The target is a metal-binding protein from Phyllobacteriaceae, possibly a single domain of it.

Target sequence: MTTKFDHKTTSTSFPVQVNRLPARGQTVLIELDEKNRQQLAERHDLVAVKTYHAELLAKPWKREGVRVSGTLTAEIEQTCVVTLEPMTSRIETEVSGIFIPEGSRIGRYDIEGGEIVVEAEGEDIPETFTGDSVNVAQLVEEFFALEIDPYPRKPGASVPEPATEEVAEEEGAGPLYEQLKKLQNRH

Starting binder: SLEEEVEEAIRIIIAELIKEMPAIIQRRRRNGLTITPAFLIRLIRKYLKKLEKRLEELAKAVQ

Computed backbone of the complex, before any changes:
């Protein structure tokens, strides 16, 4: 199947104009260039982002909103928190979001004075946007960030410890990455 | 029992969330982003998927 995209970008920012979206929507391809991959790696504390590819569809949602859906695939490089050896991880995830203009109440549900109800299998909670566009690349980066394991361990290098050893650490000290160099000598 | 295994699975996933959440939130704030309801739901869904997978494995072992 040959897929053509209405828009292509190499950046982590791509606004889509909401007020003129066709009913079938618009498709966006994101493939980050080297500069943007380096900046992305720095802001997420990664050694590298080797690839970053997203395919999105932005469609009108209700009267004034937008639904964005698609996929993200990426390869990242992190340092294993146990062995301090480099490791490559693959991210494959679905991306989804609903956007409504700031001040709109469309798509929200009240619960005893609350703002929003989200079914377990239902739609995302709508977010607001200002102006006339939605930055779909920023949505992808949010899903990218959530897929990053904050304590990456190579398979076979770590044994998940039941609650019996939480004490060890005391370490209950902040970022484990920084502590591993003190515990192991590896060249 | 199955009940005990389900309770243990829930406990494990909650402990994982509690352990990882500070790092996830800290990185988000460092990048200039706020904690929104949409972000919280996406974060929780990550751990719910892990729990669902673990429960499916338990159901297969019983079946």
């Amino acid at each position: 199947m040959t897929t053509k995209f209405d828009h292509k970008t190499t950046s982590t920012s791509f606004p889509v104009q909401v007020n003129r979206l066709p009913a079938r929507g618009q498709t966006v391809l994101i493939e980050l260039d080297e500069k943007n991959r380096q900046q992305l790696a720095e802001r997420h504390d990664l050694v590298a982002v080797k690839t970053y590819h997203a395919e999105l569809l932005a469609k009108p949602w209700k009267r004034e909103g937008v639904r964005v859906s698609g996929t993200l695939t990426a390869e990242i490089e992190q340092t294993c928190v146990v062995t301090l050896e480099p490791m490559t991880s693959r991210i494959e995830t679905e991306v989804s979001g609903i956007f409504i203009p700031e001040g709109s109440r469309i798509g929200r549900y009240d619960i005893e004075g609350g703002e929003i109800v989200v079914e377990a299998e239902g739609e995302d909670i709508p977010e607001t946007f200002t102006g006339d566009s939605v930055n779909v690349a920023q949505l992808v980066e949010e899903f990218f960030a959530l897929e990053i394991d904050p304590y990456p361990r190579k398979p076979g290098a770590s044994v998940p410890e039941p609650a019996t050893e939480e004490v060890a650490e005391e370490e209950g000290a902040g970022p484990l990455y920084e502590q591993l160099k003190k515990l192991q000598n590896r060249h | 029992s199955l009940e005990e295994e389900v309770e243990e699975a829930i406990r494990i996933i909650i402990a994982e969330l509690i352990k990882e959440m500070p790092a996830i939130i800290q990185r988000r704030r460092r990048n200039g982003l706020t904690i929104t309801p949409a972000f919280l739901i996406r974060l929780i869904r990550k751990y719910l998927k892990k729990l669902e997978k673990r429960l499916e494995e338990l159901a297969k072992a019983v079946q």

Every structure and binding effect described here is a computed prediction, not a measurement.

## Trial 1: Positions 37 and 42

Problem: What happens if we swap Pro37 to Met and Arg42 to Trp in the binder's second helix?

Solution: The variant ranks far worse than the starting baseline, with no reliable predicted pose. Pro37 has no steady contact, but Arg42 salt-bridges the target's Glu127 and Glu142, hydrogen-bonds to its Ser96 backbone and rests against its Phe143 and Leu146. Tryptophan cannot replace that charge, a plausible cause, though the swaps are not separated.

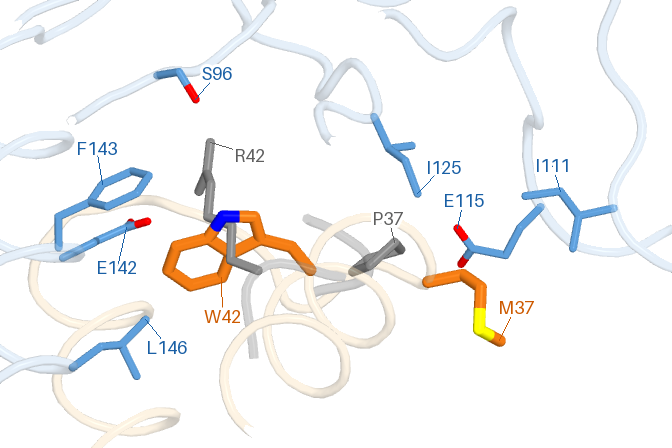
Arg42 to Trp and Pro37 to Met near target Ser96, Glu142, Phe143 and Leu146, with old side chains gray, new ones orange and target residues blue. These views use one predicted model apiece and draw its polar contacts as dashes; the text goes by what most predictions agree on, which may be fewer bonds.

## Trial 2: Positions 30 and 33

Problem: How about Arg30 to Glu in the first helix, with Leu33 to Ile in the loop?

Solution: This comes out far behind, without a dependable pose. Arg30 pairs with the target's Asp45 and hydrogen-bonds to its Arg43 backbone, while Leu33 only grazes its Gln138. Glutamate may turn the attraction to Asp45 into repulsion, although either swap could contribute.

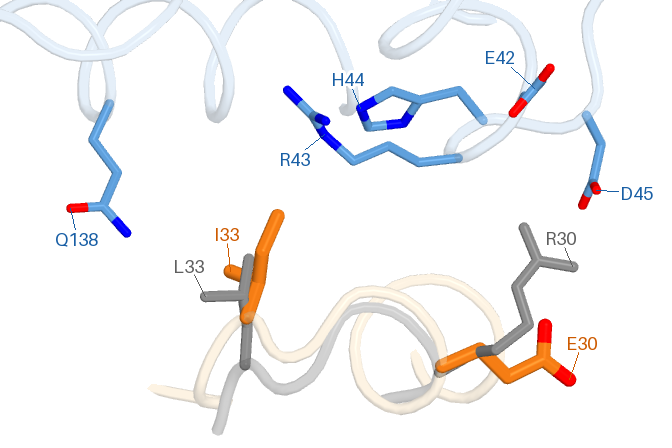
Arg30 to Glu and Leu33 to Ile, overlaid on the earlier pose near target Arg43, Asp45 and Gln138.

## Trial 3: Positions 19 and 43

Problem: What do Lys19 to Val and Leu43 to Ile do, one in each helix?

Solution: They rank far worse. Val19 keeps lysine's contact with target Tyr151, but Ile43 hardly reaches target Leu146, which leucine sits against. The binder's Arg27 and Asn31 also lose polar links. Both new residues branch near the backbone, which helices tend to disfavor.

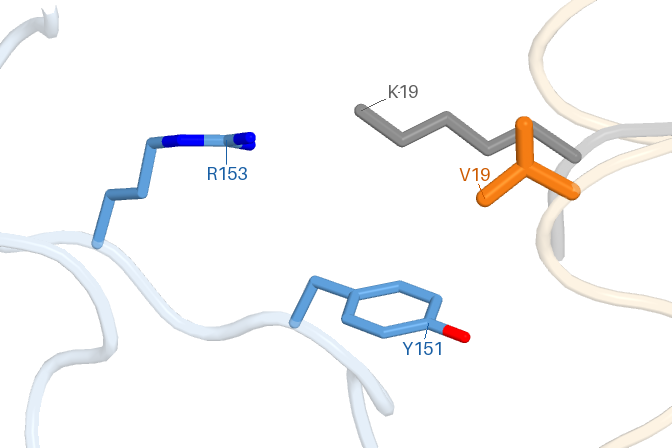
Lys19 to Val beside target Tyr151 and Arg153.

## Trial 4: Position 39

Problem: How does Phe39 to Leu fare, in the second helix?

Solution: It falls far behind in the prediction. Leucine still meets target Leu146 and adds target Glu142, but the pose shifts and the binder's Glu20 leaves target Tyr151. The broad aromatic ring may seat the binder in a way leucine cannot.

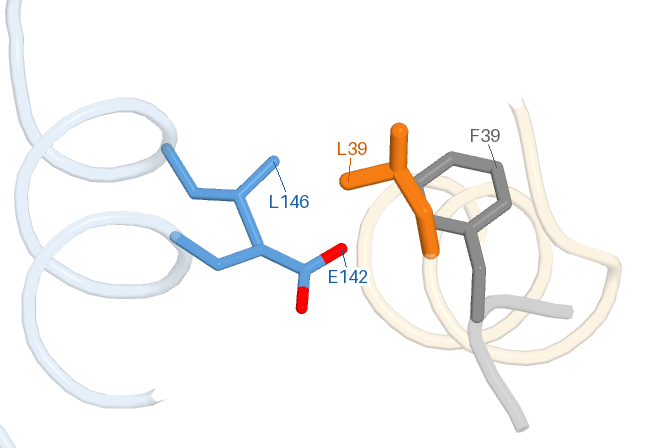
Phe39 to Leu beside target Glu142 and Leu146.

## Trial 5: Position 43

Problem: What about Leu43 to Val alone?

Solution: The design ranks far worse, and no convincing pose emerges. Valine is hydrophobic too, but shorter and less suited to a helix. As with isoleucine, the shape seems a poor substitute for leucine against target Leu146.

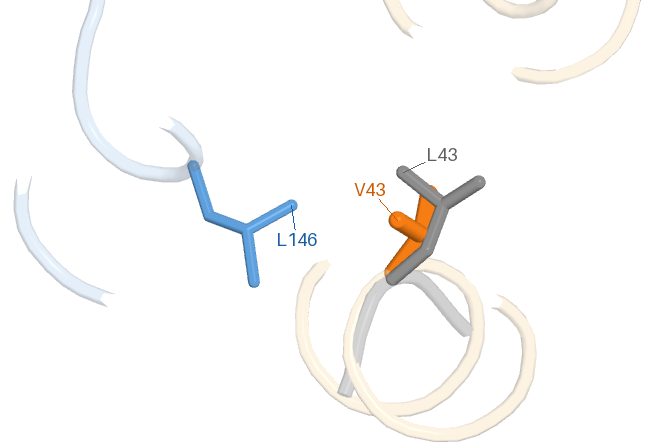
Leu43 to Val, overlaid on the earlier pose beside target Leu146.

## Trial 6: Positions 42 and 46

Problem: What follows from Arg42 to Lys with Lys46 to His?

Solution: The pair comes out far behind, with no reliable placement. Lysine keeps the charge but lacks arginine's forked tip, which may be needed to engage target Glu127 and Glu142 together. Lys46's hydrogen bond to the target's Leu146 backbone is also at stake, so the cause is uncertain.

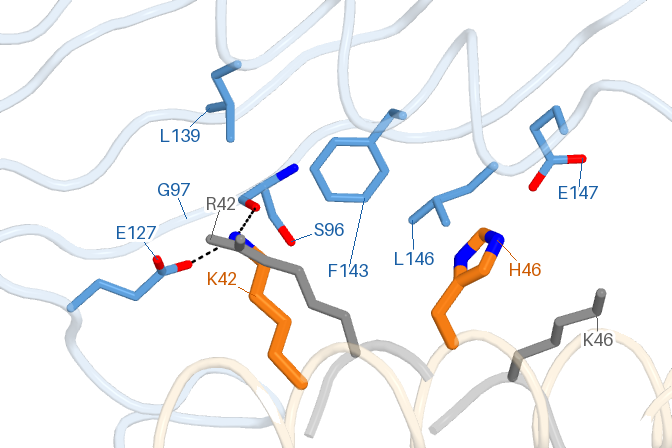
Arg42 to Lys and Lys46 to His near target Ser96, Glu127, Leu146 and Glu147.

## Trial 7: Positions 6 and 40

Problem: Where do Val6 to Ile and Leu40 to Lys, one per helix, take the design?

Solution: It ranks better and becomes the baseline. Neither position steadily touches the target before or after, yet the pose shifts and the binder's Ile18 gains target Tyr177 and Leu180. The effect looks indirect, and the contacts cannot say which swap matters.

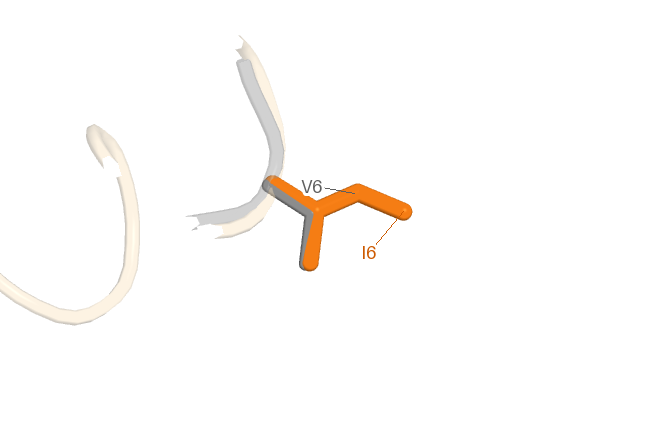
Val6 to Ile, with the old binder overlaid on the new pose and no target residue near enough to draw.

## Trial 8: Position 18

Problem: What if we swap Ile18 to Val in the first helix?

Solution: The prediction is about level, so the baseline stays. The shorter valine gives up isoleucine's contacts with target Tyr177, Leu180, Lys181 and Gln184, suggesting they contribute little.

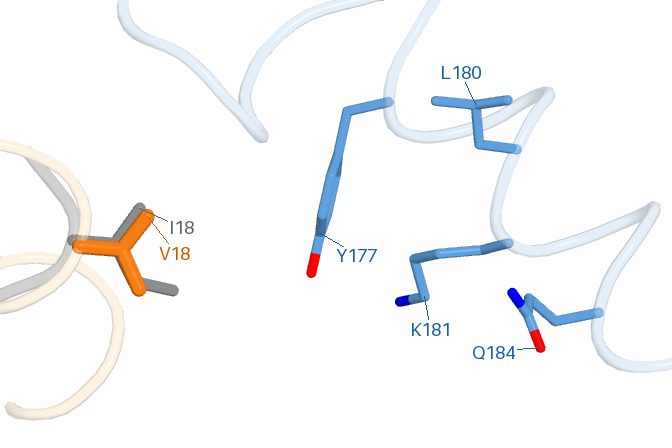
Ile18 to Val near target Tyr177, Leu180, Lys181 and Gln184.

## Trial 9: Positions 18 and 45

Problem: And Ile18 to Leu, with Arg45 to Lys in the second helix?

Solution: These rank about the same and are not kept. Leu18 preserves isoleucine's contacts. Lys45 retains the hydrogen bond to the target's Glu123 backbone and adds a salt bridge to that residue, with no evident payoff.

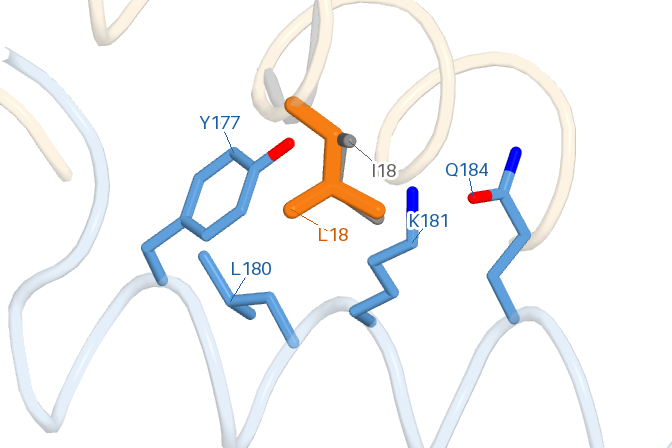
Ile18 to Leu near target Tyr177, Leu180, Lys181 and Gln184.

## Trial 10: Position 15

Problem: What does Ala15 to Leu do in the first helix?

Solution: It roughly ties with the baseline, which stands. Alanine just brushes target Gln184, and the larger leucine finds no lasting partner.

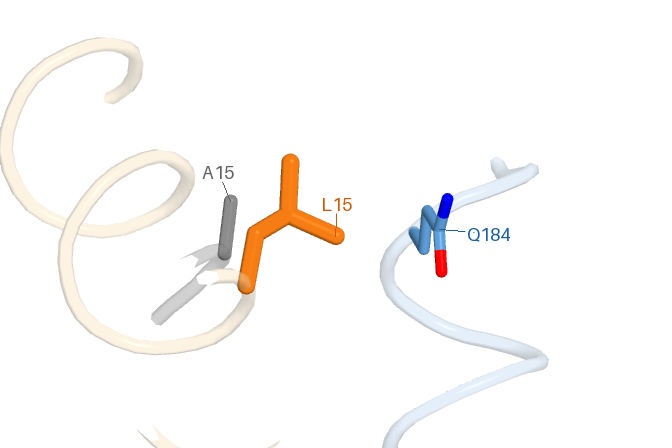
Ala15 to Leu near target Gln184.

## Trial 11: Positions 43 and 45

Problem: How do Leu43 to Pro and Arg45 to Val fare?

Solution: They rank far worse, leaving no trustworthy pose. Proline probably disrupts the helix where Leu43 meets target Leu146, though replacing Arg45, which contacts target Glu123, may also cost something.

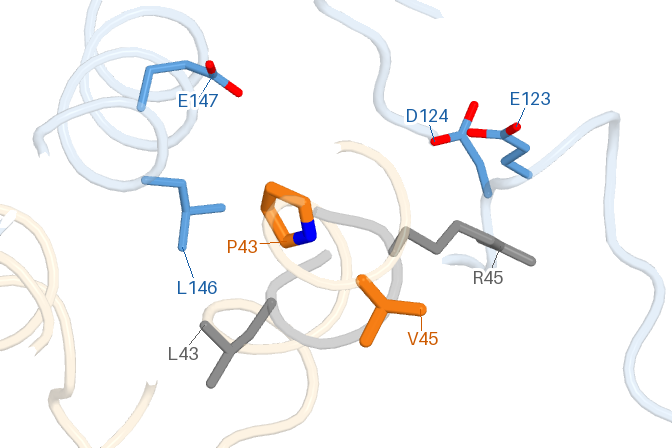
Leu43 to Pro and Arg45 to Val, overlaid on the earlier pose near target Glu123 and Leu146.

## Trial 12: Positions 10 and 38

Problem: What comes of Ile10 to Leu in the first helix and Ala38 to Met in the second?

Solution: The variant comes out ahead and is the new baseline. Position 10 stays off the target, while Met38, like alanine, lies against target Glu127. Elsewhere, the binder's Ile24 gains target Pro150 and its Asn31 hydrogen-bonds to target Asp45, while its Arg27 and Arg28 lose salt bridges. Methionine's longer, flexible chain may fit more snugly, but neither swap is tested alone.

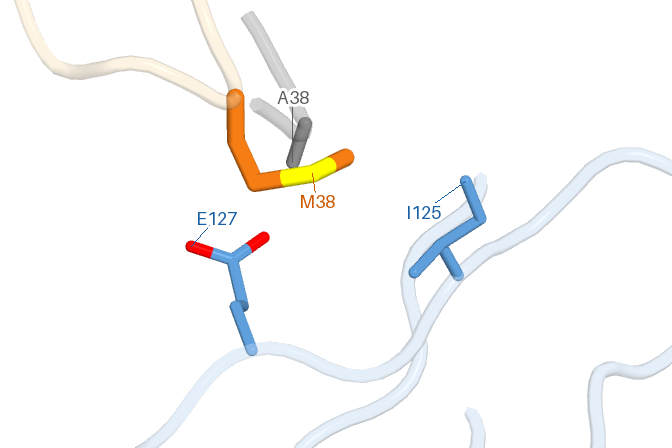
Ala38 to Met beside target Ile125 and Glu127.

## Trial 13: Position 22

Problem: What happens with Pro22 to Tyr, within the first helix?

Solution: It ranks better and takes over as the baseline. Neither residue steadily contacts the target, but the pose shifts: the binder's Leu2 reaches target Arg186, and its Glu5 reaches target Gln179 and Leu183. Removing proline may relieve a kink, letting the helix's start meet the target.

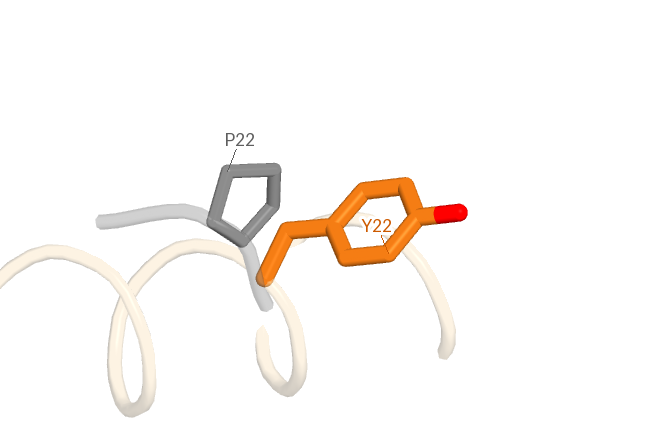
Pro22 to Tyr, with the old binder overlaid on the new pose and no target residue near enough to draw.

## Trial 14: Positions 5 and 9

Problem: How about Glu5 to Ser and Ala9 to Lys, early in the first helix?

Solution: The ranking barely moves, and the baseline holds. Neither new residue keeps a steady contact. Glu5's salt bridge to target Arg186 goes, as do contacts from the binder's Leu2, Glu8 and Ile12, so this patch appears dispensable.

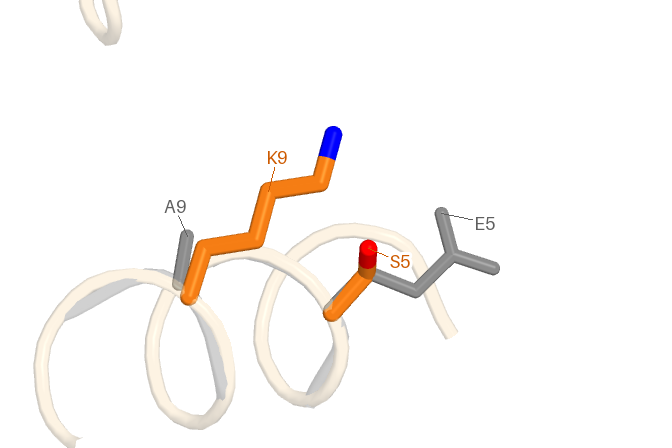
Glu5 to Ser and Ala9 to Lys, with the old binder overlaid on the new pose and no target residue near enough to draw.

## Trial 15: Positions 2 and 49

Problem: What do Leu2 to Ile and, in the second helix, Lys49 to Arg change?

Solution: They come out about even and are set aside. Ile2 keeps leucine's contact with target Arg186. Arg49 adds a hydrogen bond to the target's Ala120 backbone, which brings no clear predicted gain.

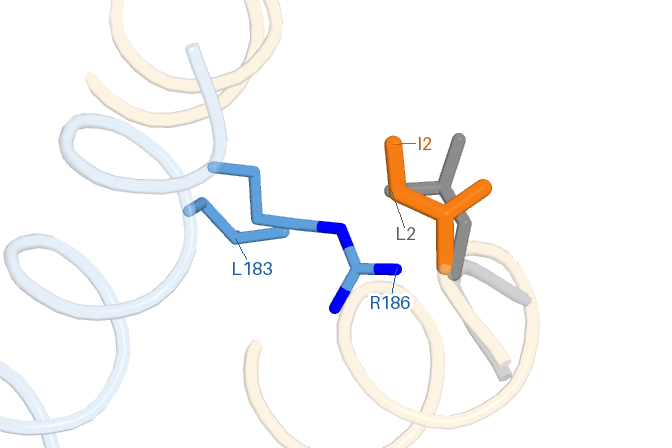
Leu2 to Ile near target Leu183 and Arg186.

## Trial 16: Positions 5 and 22

Problem: What if Glu5 to Ser accompanies Tyr22 to Lys?

Solution: The design ranks about the same, leaving the baseline in place. Ser5 keeps target Gln179 and Leu183 but loses the salt bridge. Lys22 stays clear of the target, consistent with proline's removal mattering more than tyrosine itself.

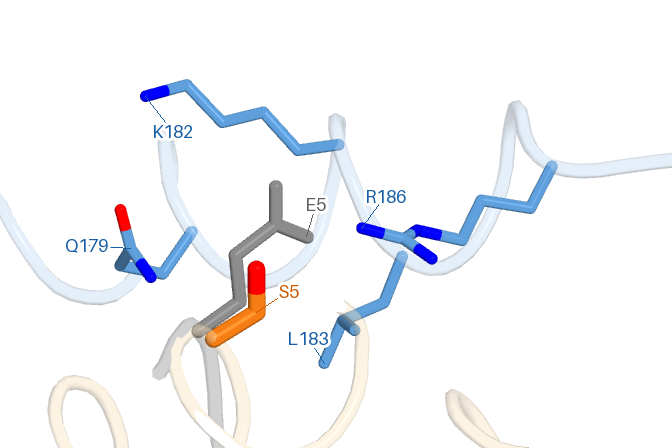
Glu5 to Ser near target Gln179, Lys182, Leu183 and Arg186.

## Trial 17: Positions 2 and 5

Problem: And Leu2 to Ile together with Glu5 to Ser?

Solution: The prediction is essentially unchanged, as is the baseline. Ile2 still touches target Arg186, Ser5 forgoes the salt bridge, and the binder's Ala61 leaves target Leu180 and Gln184. This edge of the interface seems forgiving.

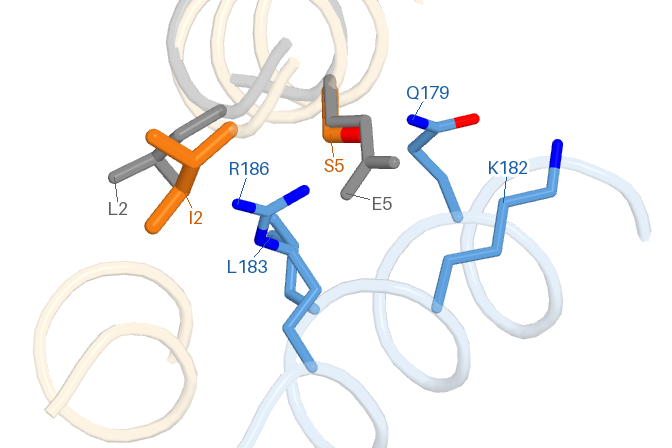
Glu5 to Ser and Leu2 to Ile near target Gln179, Leu183 and Arg186.

## Trial 18: Positions 37 and 45

Problem: How do Pro37 to Leu and Arg45 to Lys fare?

Solution: They rank level with the baseline and are not adopted. Position 37 remains off the target. Lys45 keeps the hydrogen bond to the target's Glu123 backbone and drops the one to its Glu119, at no apparent cost.

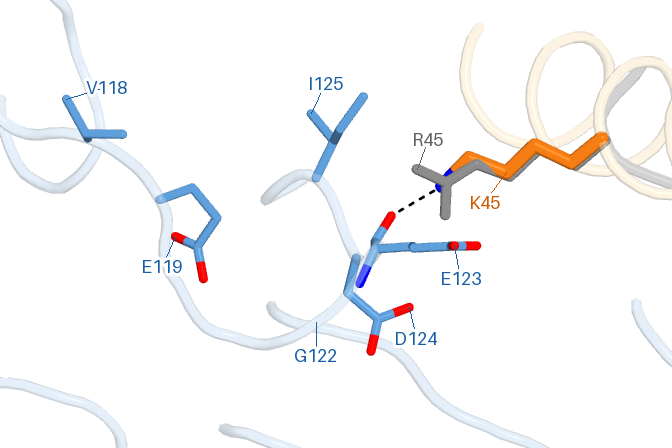
Arg45 to Lys near target Glu119 and Glu123.

## What the target wants

The best design comes from trial 13 and carries Val6 to Ile, Ile10 to Leu, Pro22 to Tyr, Ala38 to Met and Leu40 to Lys. It ranks far better than the start, with a confidently predicted interface.

Final binder: SLEEEIEEALRIIIAELIKEMYAIIQRRRRNGLTITPMFKIRLIRKYLKKLEKRLEELAKAVQ

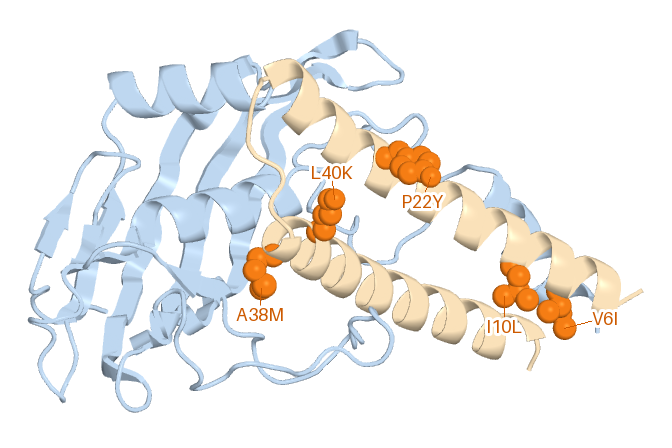
The final complex, with the target pale blue, the binder pale orange and changed side chains as orange spheres.

The predictions favor a hydrophobic core around target Leu146, supplied by the binder's aromatic Phe39 and its Leu43. Shrinking either ranks far worse. They also favor arginine at binder position 42, facing target Glu127 and Glu142, and at 30, facing target Asp45, though that evidence comes from paired swaps. Met38, against target Ile125 and Glu127, belongs to a favorable pair.

Off the interface, the predictions favor a residue other than proline at binder position 22. Positions 2, 5 and 18 tolerate the changes tried, and 45 accepts arginine or lysine. The things to avoid are branching near the backbone or proline at 43, losing the ring at 39 and, more tentatively, replacing Arg42 or putting an acid at 30.